Engineer: How does a small helical binder grip a surface that mixes greasy side chains with the polar backbone of loops and strand edges? Burying the first is favorable, but covering the second costs hydrogen bonds to water. Our target is an Asp23/Gls24 family envelope stress response protein from Coriobacteriales, or possibly one domain of it.

Target sequence: MADDIQIDGFSISNNVLASIVTVAAEKVDGVAYVNGHNVATSLITMFTARPTVTDDTVTCEVMDGKLDITLPVAVFFGFTFPEVAEDIREAVCEAIETQVGVGVNAVNIRIDDLIFPKE

Starting minibinder, 85 residues: SKKYTLDEKIEKNLEGAVEADKNGDEEKEELSLLQFRDNYAYIIKYKKGNEKKAKKILLKEYKKSSKRLKKRLVRAMIEAIQLAQ

Computed backbone of the complex, before any changes:
């Protein structure tokens, strides 16, 4: 079962791309987590034979030799959301360009949750 | 003056939602939340300098809110962020 993406005549694992993106995004101040992608989630996905494209996880698509990336993220309430989104885009673009060697066409940040301060 | 600042509008929207929830006035609660969402989206998109104070007001009213209204406030904020993107 190959989950590979074809880029410039070679393939790369979708799980590898998602991991690179997730690690980069989660280093950004204000990001609580990237939804649907962590070590425990990866093990669960490996053991299920469901052919799904979920809106709750990182997706990478190839368009014209570049990547379109969609990130569902939870952010902390106390951060400025436009700045967090821009910081994520910058971190993800740099990580993909340096570690994979391909351009990024778009990084679509979908904020799915806000982590409010506990009382 | 007769006009409210953006921060005052946010406060009125949120106080209205809290009061409507306490009174069981679903129509007023929904209107207050929609107005909050639209005003907050405007702040994020066009008046970023107001965002810090608006969040402080939101947190104050969030703490007063019932568990049910808290969930609706979070959703309204998420919708506002998405509208501003």
């Amino acid at each position: 079962m190959a989950d590979d993406i074809q880029i410039d005549g070679f393939s790369i694992s979708n799980n590898v791309l998602a991991s690179i993106v997730t690690v980069a995004a989660e280093k950004v101040d204000g990001v609580a987590y990237v939804n649907g992608h962590n070590v425990a989630t990866s093990l669960i996905t490996m053991f299920t034979a469901r052919p799904t494209v979920t809106d709750d996880t990182v997706t990478c698509e190839v368009m014209d030799g570049k990547l379109d990336i969609t990130l569902p993220v939870a952010v902390f309430f106390g951060f400025t959301f436009p700045e967090v989104a821009e910081d994520i885009r910058e971190a993800v673009c740099e990580a993909i360009e340096t570690q994979v060697g391909v351009g990024v066409n778009a990084v679509n940040i979908r904020i799915d949750d806000l982590i409010f301060p506990k009382e | 003056s007769k006009k409210y600042t953006l921060d005052e509008k946010i406060e009125k929207n949120l106080e209205g939602a809290v009061e409507a929830d306490k009174n069981g006035d679903e129509e007023k609660e929904e209107l207050s939340l929609l107005q909050f969402r639209d005003n907050y989206a405007y702040i994020i998109k066009y008046k970023k300098g107001n965002e810090k104070k608006a969040k402080k007001i939101l947190l104050k009213e969030y703490k007063k809110s019932s568990k049910r209204l808290k969930k609706r406030l979070v959703r309204a904020m998420i919708e506002a962020i998405q509208l501003a993107q």

Analyst: Every structure and binding effect discussed here is a computed prediction, not a measurement. The starting design has no reliable placement on the target. Each variant is compared with the parent, meaning the best design up to that point.

Engineer: What does Lys55→Gln do in the binder's third helix?

Analyst: The modelled interface improves, and this variant becomes the parent. The binder now settles into a defined position, with Gln55 lying against target Phe77 and Gly78 and hydrogen bonding to the backbone of Phe79. A neutral amide plausibly suits this loop because it can satisfy backbone groups without bringing a charge next to aromatic rings.

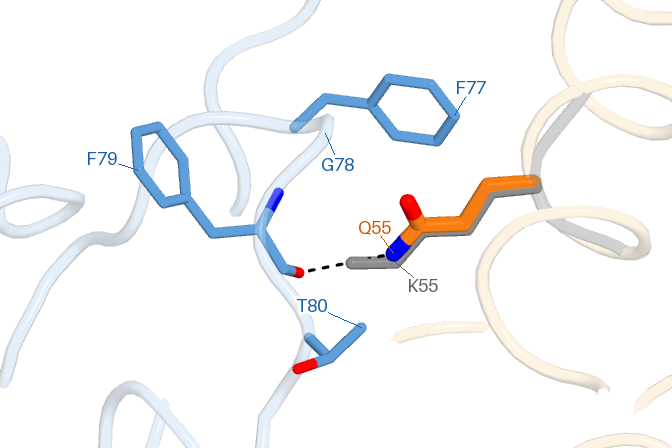
Lys55→Gln beside target Phe77, Gly78, Phe79 and Thr80, with the old binder laid onto the new pose, the old side chain gray, the new one orange and target residues blue. These views use one predicted model apiece and draw its polar contacts as dashes; the text follows the consensus of the predictions, so the two can differ.

Engineer: And Ile81→Glu, in the fourth helix?

Analyst: The modelled interface deteriorates sharply, so isoleucine stays. Binder Ile81 touches a hydrophobic cluster of target Phe81, Ile111 and Leu114, whereas with glutamate the binder has no dependable pose. The likely cost is stripping water from a carboxylate among side chains that cannot compensate it.

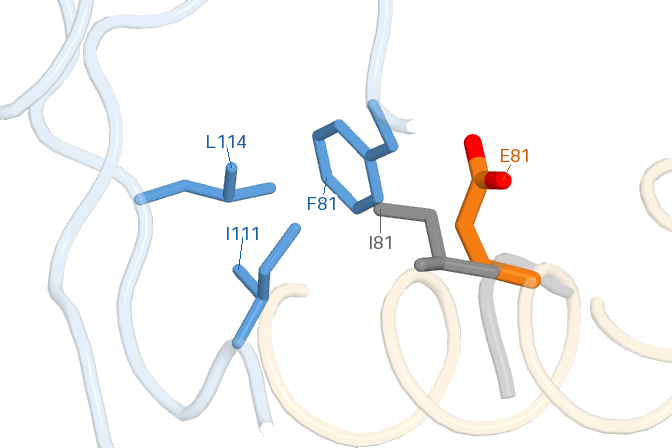
Ile81→Glu with target Phe81, Ile111 and Leu114.

Engineer: What about Ile44→Val, in the second helix?

Analyst: That improves the modelled interface and is carried forward. Ile44 rests against target Pro82, while Val44 meets the neighboring Phe81. Both side chains are branched and hydrophobic, but valine is a carbon smaller, which may let this helix sit more comfortably against the aromatic ring.

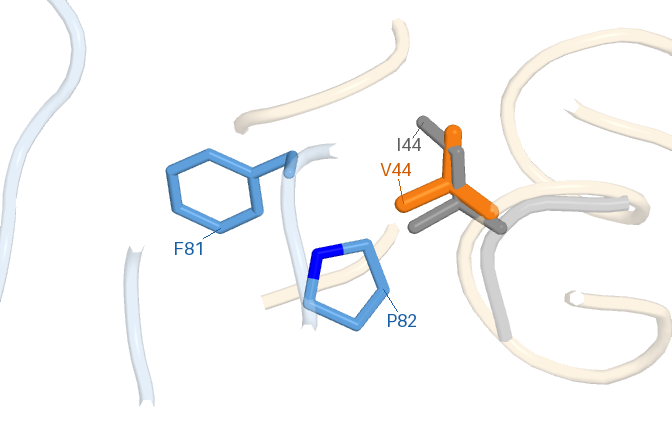
Ile44→Val near target Phe81 and Pro82.

Engineer: With Val44 in place, how does Gln55→Lys fare?

Analyst: The modelled interface deteriorates, and the parent keeps Gln55. Lysine does find partners this time, hydrogen bonding to the backbone of target Phe77 and Phe79 and touching Phe77 and Phe81. But it gives up the Gly78 contact, and its neighbors suffer. Binder Glu51 loses target Thr80 and its bond to the Phe81 backbone, and binder Lys52 loses its bond to the Gly78 backbone. Lysine seems to make its own contacts at the expense of the surrounding network.

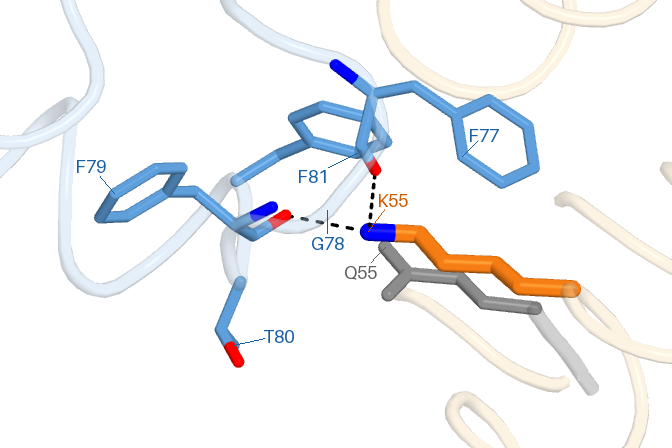
Gln55→Lys along the target stretch from Phe77 to Phe81.

Engineer: One turn along the third helix, what happens with Leu59→Gln?

Analyst: There is a large deterioration in the modelled interface, and the edit is dropped. Leu59 lies against target Phe77 and Pro117, spanning separate loops. With glutamine, the binder can no longer be placed with confidence. Those rings offer an amide no hydrogen bonds, so this spot probably needs a more hydrophobic side chain.

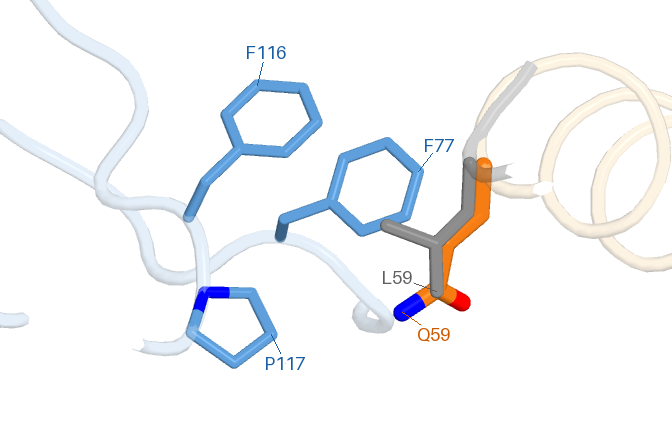
Leu59→Gln with target Phe77, Phe116 and Pro117.

Engineer: What comes of Glu51→Leu, near the start of that helix?

Analyst: The modelled interface deteriorates severely, so Glu51 remains. Leucine keeps glutamate's contact with target Thr80, but its side chain cannot hydrogen bond to the Phe81 backbone. Binder Lys52 also slips off Thr80, and binder Gln85 off target Phe81, although binder Leu59 picks up target Phe116. I infer that the carboxylate serves as an anchor, probably by accepting a bond from the backbone NH.

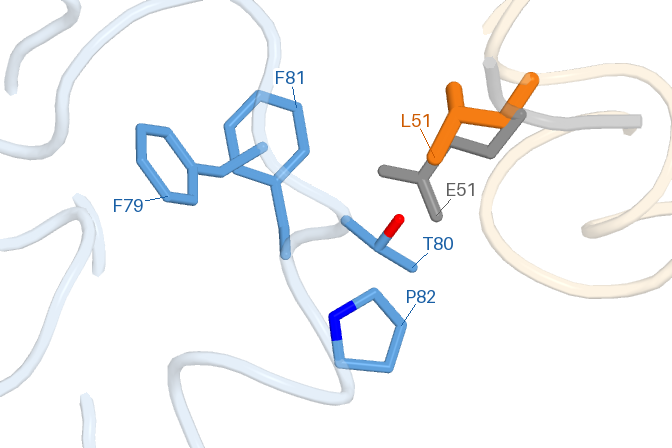
Glu51→Leu beside target Phe79, Thr80, Phe81 and Pro82.

Engineer: And Glu51→Ala at the same position?

Analyst: Here too the modelled interface deteriorates, though less than with leucine, and the parent stands. Alanine makes no lasting contact with the target, and the same Lys52 and Gln85 contacts disappear from the binder. Both replacements remove the backbone bond. Leucine may fare worse because it also crowds a polar group that it cannot satisfy.

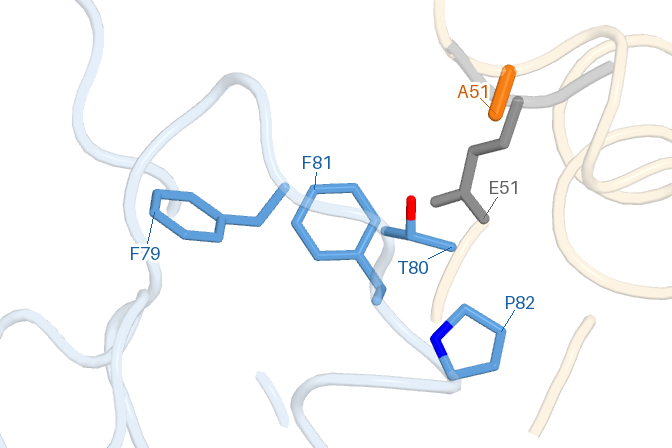
Glu51→Ala beside target Phe79, Thr80, Phe81 and Pro82.

Engineer: Does Ser32→Leu, in the second helix, make a difference?

Analyst: The modelled interface is essentially unchanged, and serine is retained. Neither residue makes steady contact with the target, so the added hydrophobic surface has no partner there.

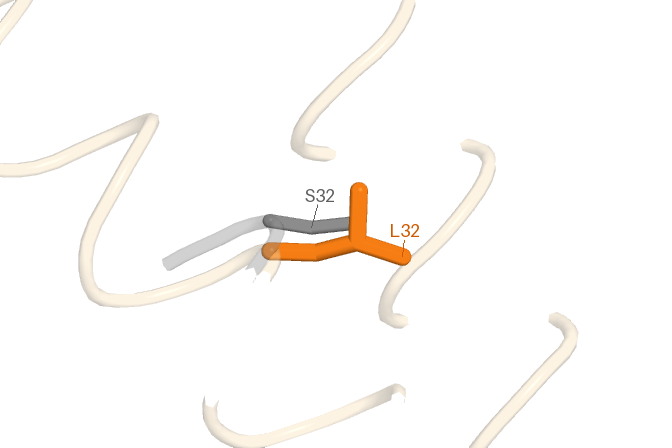
Ser32→Leu, with no target residue close enough to be drawn.

Engineer: How does Leu59→Tyr compare with the parent?

Analyst: The modelled interface holds about level, so Leu59 stays. Tyrosine preserves the contacts with target Phe77 and Pro117 and also reaches Phe116. Its ring apparently supplies the nonpolar surface that leucine does, but the extra reach brings no clear predicted gain.

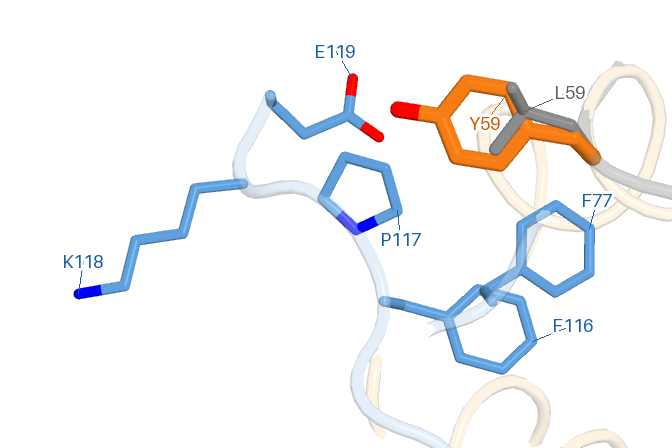
Leu59→Tyr with target Phe77, Phe116, Pro117, Lys118 and Glu119.

Engineer: And Leu59→Lys?

Analyst: With that edit the modelled interface deteriorates, and it is set aside. Lysine still touches target Phe77 but lets go of Pro117, and binder Glu51 loses its bond to the target's Phe81 backbone. Lysine's long hydrocarbon stem may partly stand in for leucine, which would explain why it does less harm than glutamine while falling short of tyrosine.

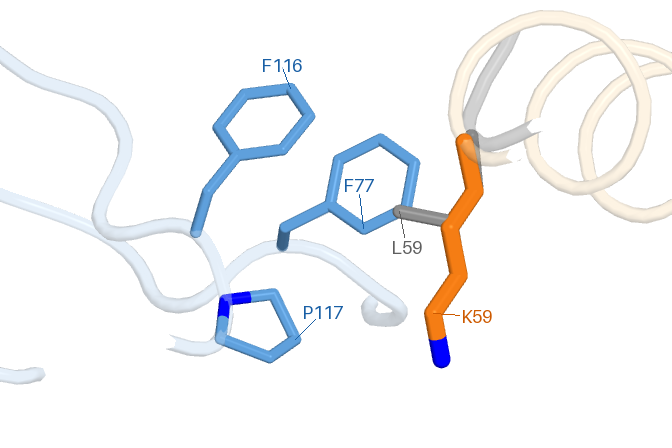
Leu59→Lys with target Phe77, Phe116 and Pro117.

Engineer: What is the effect of Gln55→Tyr?

Analyst: The modelled interface deteriorates drastically, and Gln55 is kept. Glutamine's fit against target Phe77, Gly78 and the Phe79 backbone gives way to a complex with no trustworthy arrangement. A rigid ring is probably too bulky to lie there and aim its hydroxyl at the backbone. Nearby phenylalanines do not necessarily call for an aromatic partner.

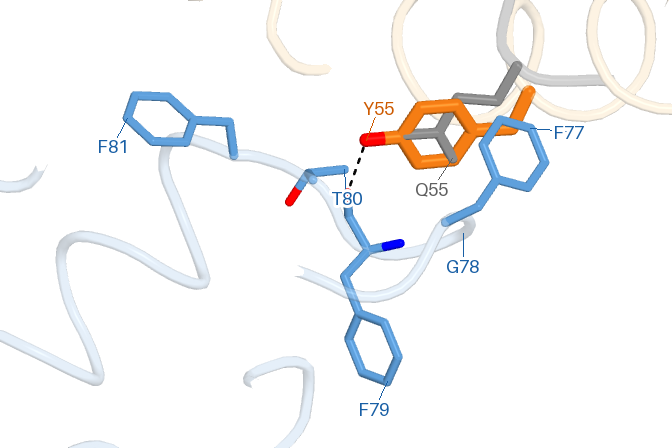
Gln55→Tyr along the target stretch from Phe77 to Phe81.

Engineer: Back in the fourth helix, what does Gln82→Asn give?

Analyst: An improvement in the modelled interface, making this the new parent. Asparagine keeps glutamine's hydrogen bond to the backbone of target Ile111 and also nestles against that residue. Binder Ile78 gains contact with Ile111, while binder Ile81 loses touch with target Ile111 and Leu114. The shorter amide may draw this part of the helix toward the strand, redistributing the packing.

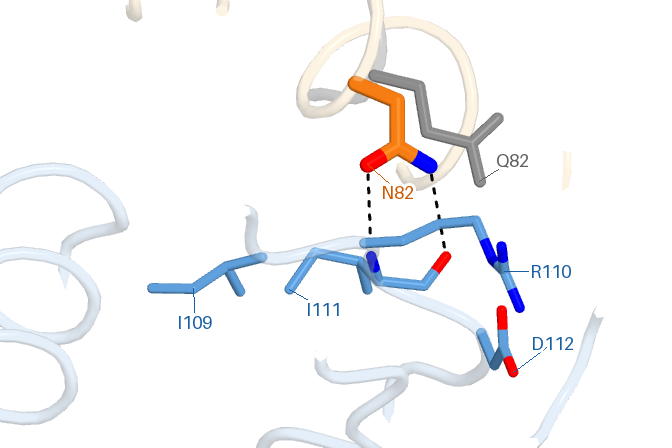
Gln82→Asn beside target Ile109, Arg110, Ile111 and Asp112.

Engineer: What happens with Leu58→Gln, in the third helix?

Analyst: The modelled interface neither improves nor deteriorates appreciably, and Leu58 stays. Leucine touches target Phe77 and Phe116, and glutamine keeps only Phe77. Binder Leu59 shifts from target Pro117 to Phe116, binder Met77 loses target Phe77, and binder Lys70 no longer rests against target Glu119. Leu59 may be covering the vacated ring, but the contacts do not fully explain why these losses cost so little.

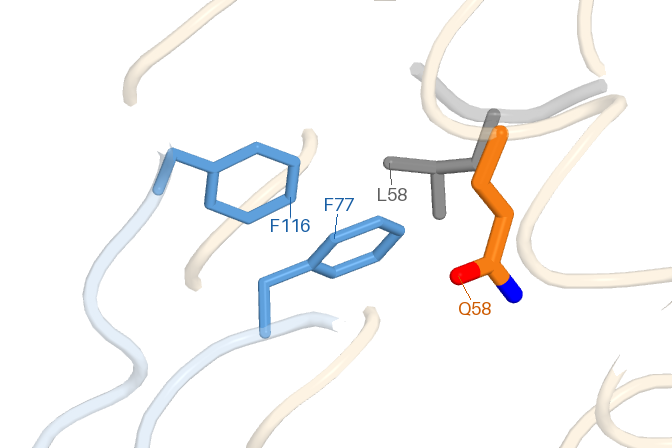
Leu58→Gln with target Phe77 and Phe116.

Engineer: How about Ile81→Val?

Analyst: It leaves the modelled interface much as it was, so the parent keeps isoleucine. Either residue touches target Phe81, although with valine binder Lys70 loses its packing against target Glu119. Set beside the glutamate variant, this suggests that nonpolar character matters more here than exact size.

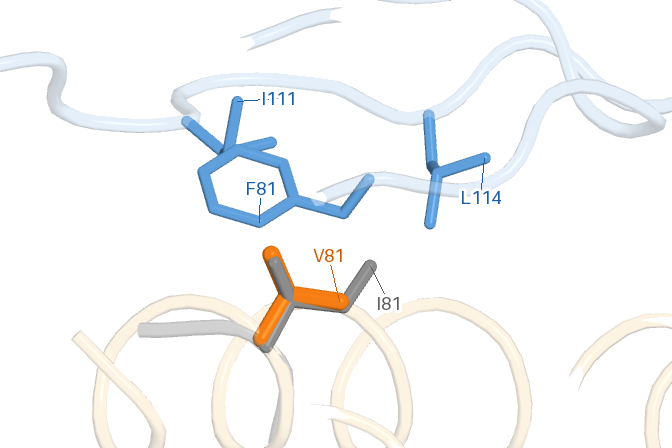
Ile81→Val with target Phe81, Ile111 and Leu114.

Engineer: What does Tyr62→Trp do, further along the third helix?

Analyst: The modelled interface shows no real change, and the edit is not adopted. Tyrosine lies against target Phe116, and tryptophan does the same while extending to Glu119. Either ring seems able to cover the phenylalanine, and brushing a flexible, charged residue near the chain's end probably adds little.

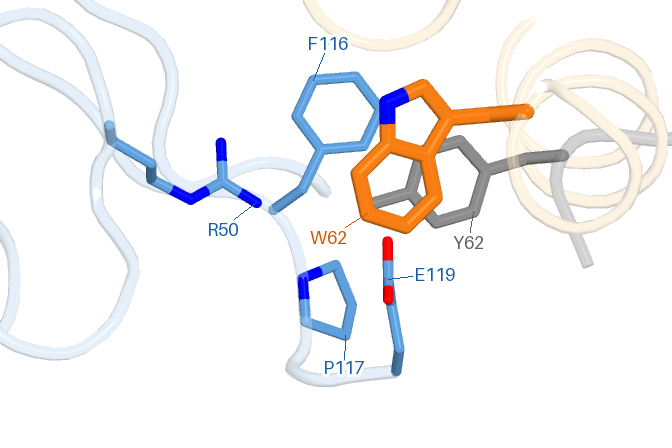
Tyr62→Trp with target Arg50, Phe116, Pro117 and Glu119.

Engineer: And Asn82→Tyr?

Analyst: The modelled interface deteriorates markedly, so Asn82 remains. Tyrosine still hydrogen bonds to the backbone of target Ile111, but it trades packing against that residue for target Phe47 and Arg110. Binder Val44 loses target Phe81, and binder Lys70 comes away from target Glu119. The bulky ring appears to shift the binder. Glutamine, asparagine and tyrosine all make the backbone bond, so the side chain's size is the likelier distinction.

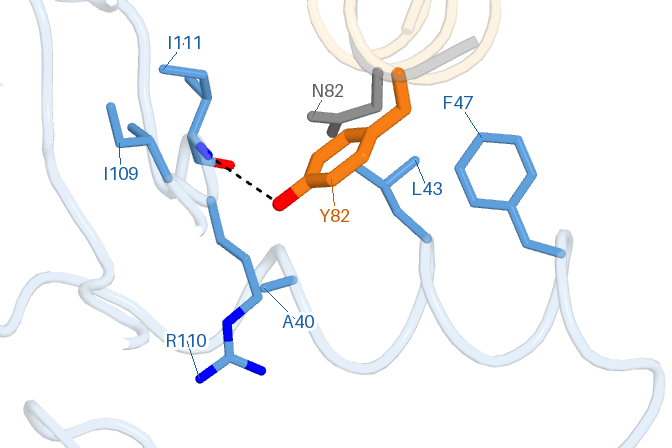
Asn82→Tyr, with the old binder laid onto the new pose, near target Ala40, Leu43, Phe47, Ile109, Arg110 and Ile111.

Engineer: Which design comes out best overall?

Analyst: The one carrying Ile44→Val/Lys55→Gln/Gln82→Asn. Its modelled interface is greatly improved over the start and is predicted with confidence.

Final sequence: SKKYTLDEKIEKNLEGAVEADKNGDEEKEELSLLQFRDNYAYIVKYKKGNEKKAQKILLKEYKKSSKRLKKRLVRAMIEAINLAQ

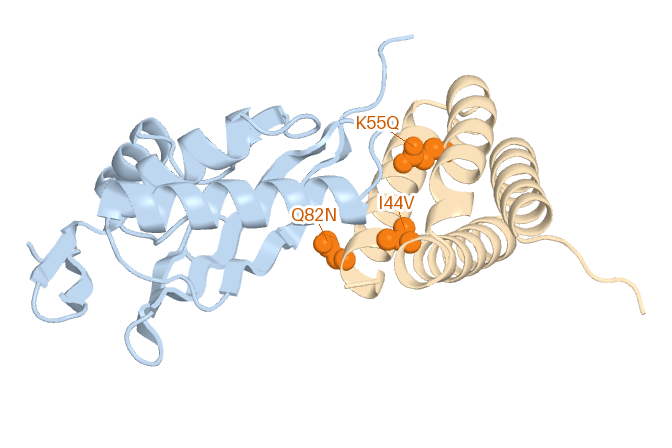
The whole final complex, with the target pale blue, the binder pale orange and the side chains that differ from the start as orange spheres.

Engineer: So what does this target want from a binder?

Analyst: The predictions favor hydrophobic cover for its rings, together with well-fitted polar partners for its backbone. On the polar side, binder Glu51, Lys52 and Gln55 bond to the backbone of target Phe81, Gly78 and Phe79, respectively. Binder Asn82 and Gln85 do the same at target Ile111 and Ile109. Among the residues tried, glutamate is preferred at 51, glutamine at 55 and the short amide at 82.

On the nonpolar side, the models favor valine at binder position 44, against target Phe81 and Pro82, and isoleucine or valine at 81, against target Phe81. Leucine or tyrosine at 59 covers target Phe77 and Pro117, and a ring at 62 covers Phe116, while position 58 tolerates glutamine. Binder Val74, Met77 and Ile78 extend the packing across target Phe77, Ile111, Leu114 and Phe116, and binder Lys70 forms a salt bridge with target Glu119, though no variant tests those positions directly.

The predictions argue against glutamate at binder position 81, glutamine or lysine at 59, nonpolar replacements at 51, lysine at 55, and bulky rings at 55 or 82. They favor a side chain that fits its own patch while leaving its neighbors' backbone bonds intact.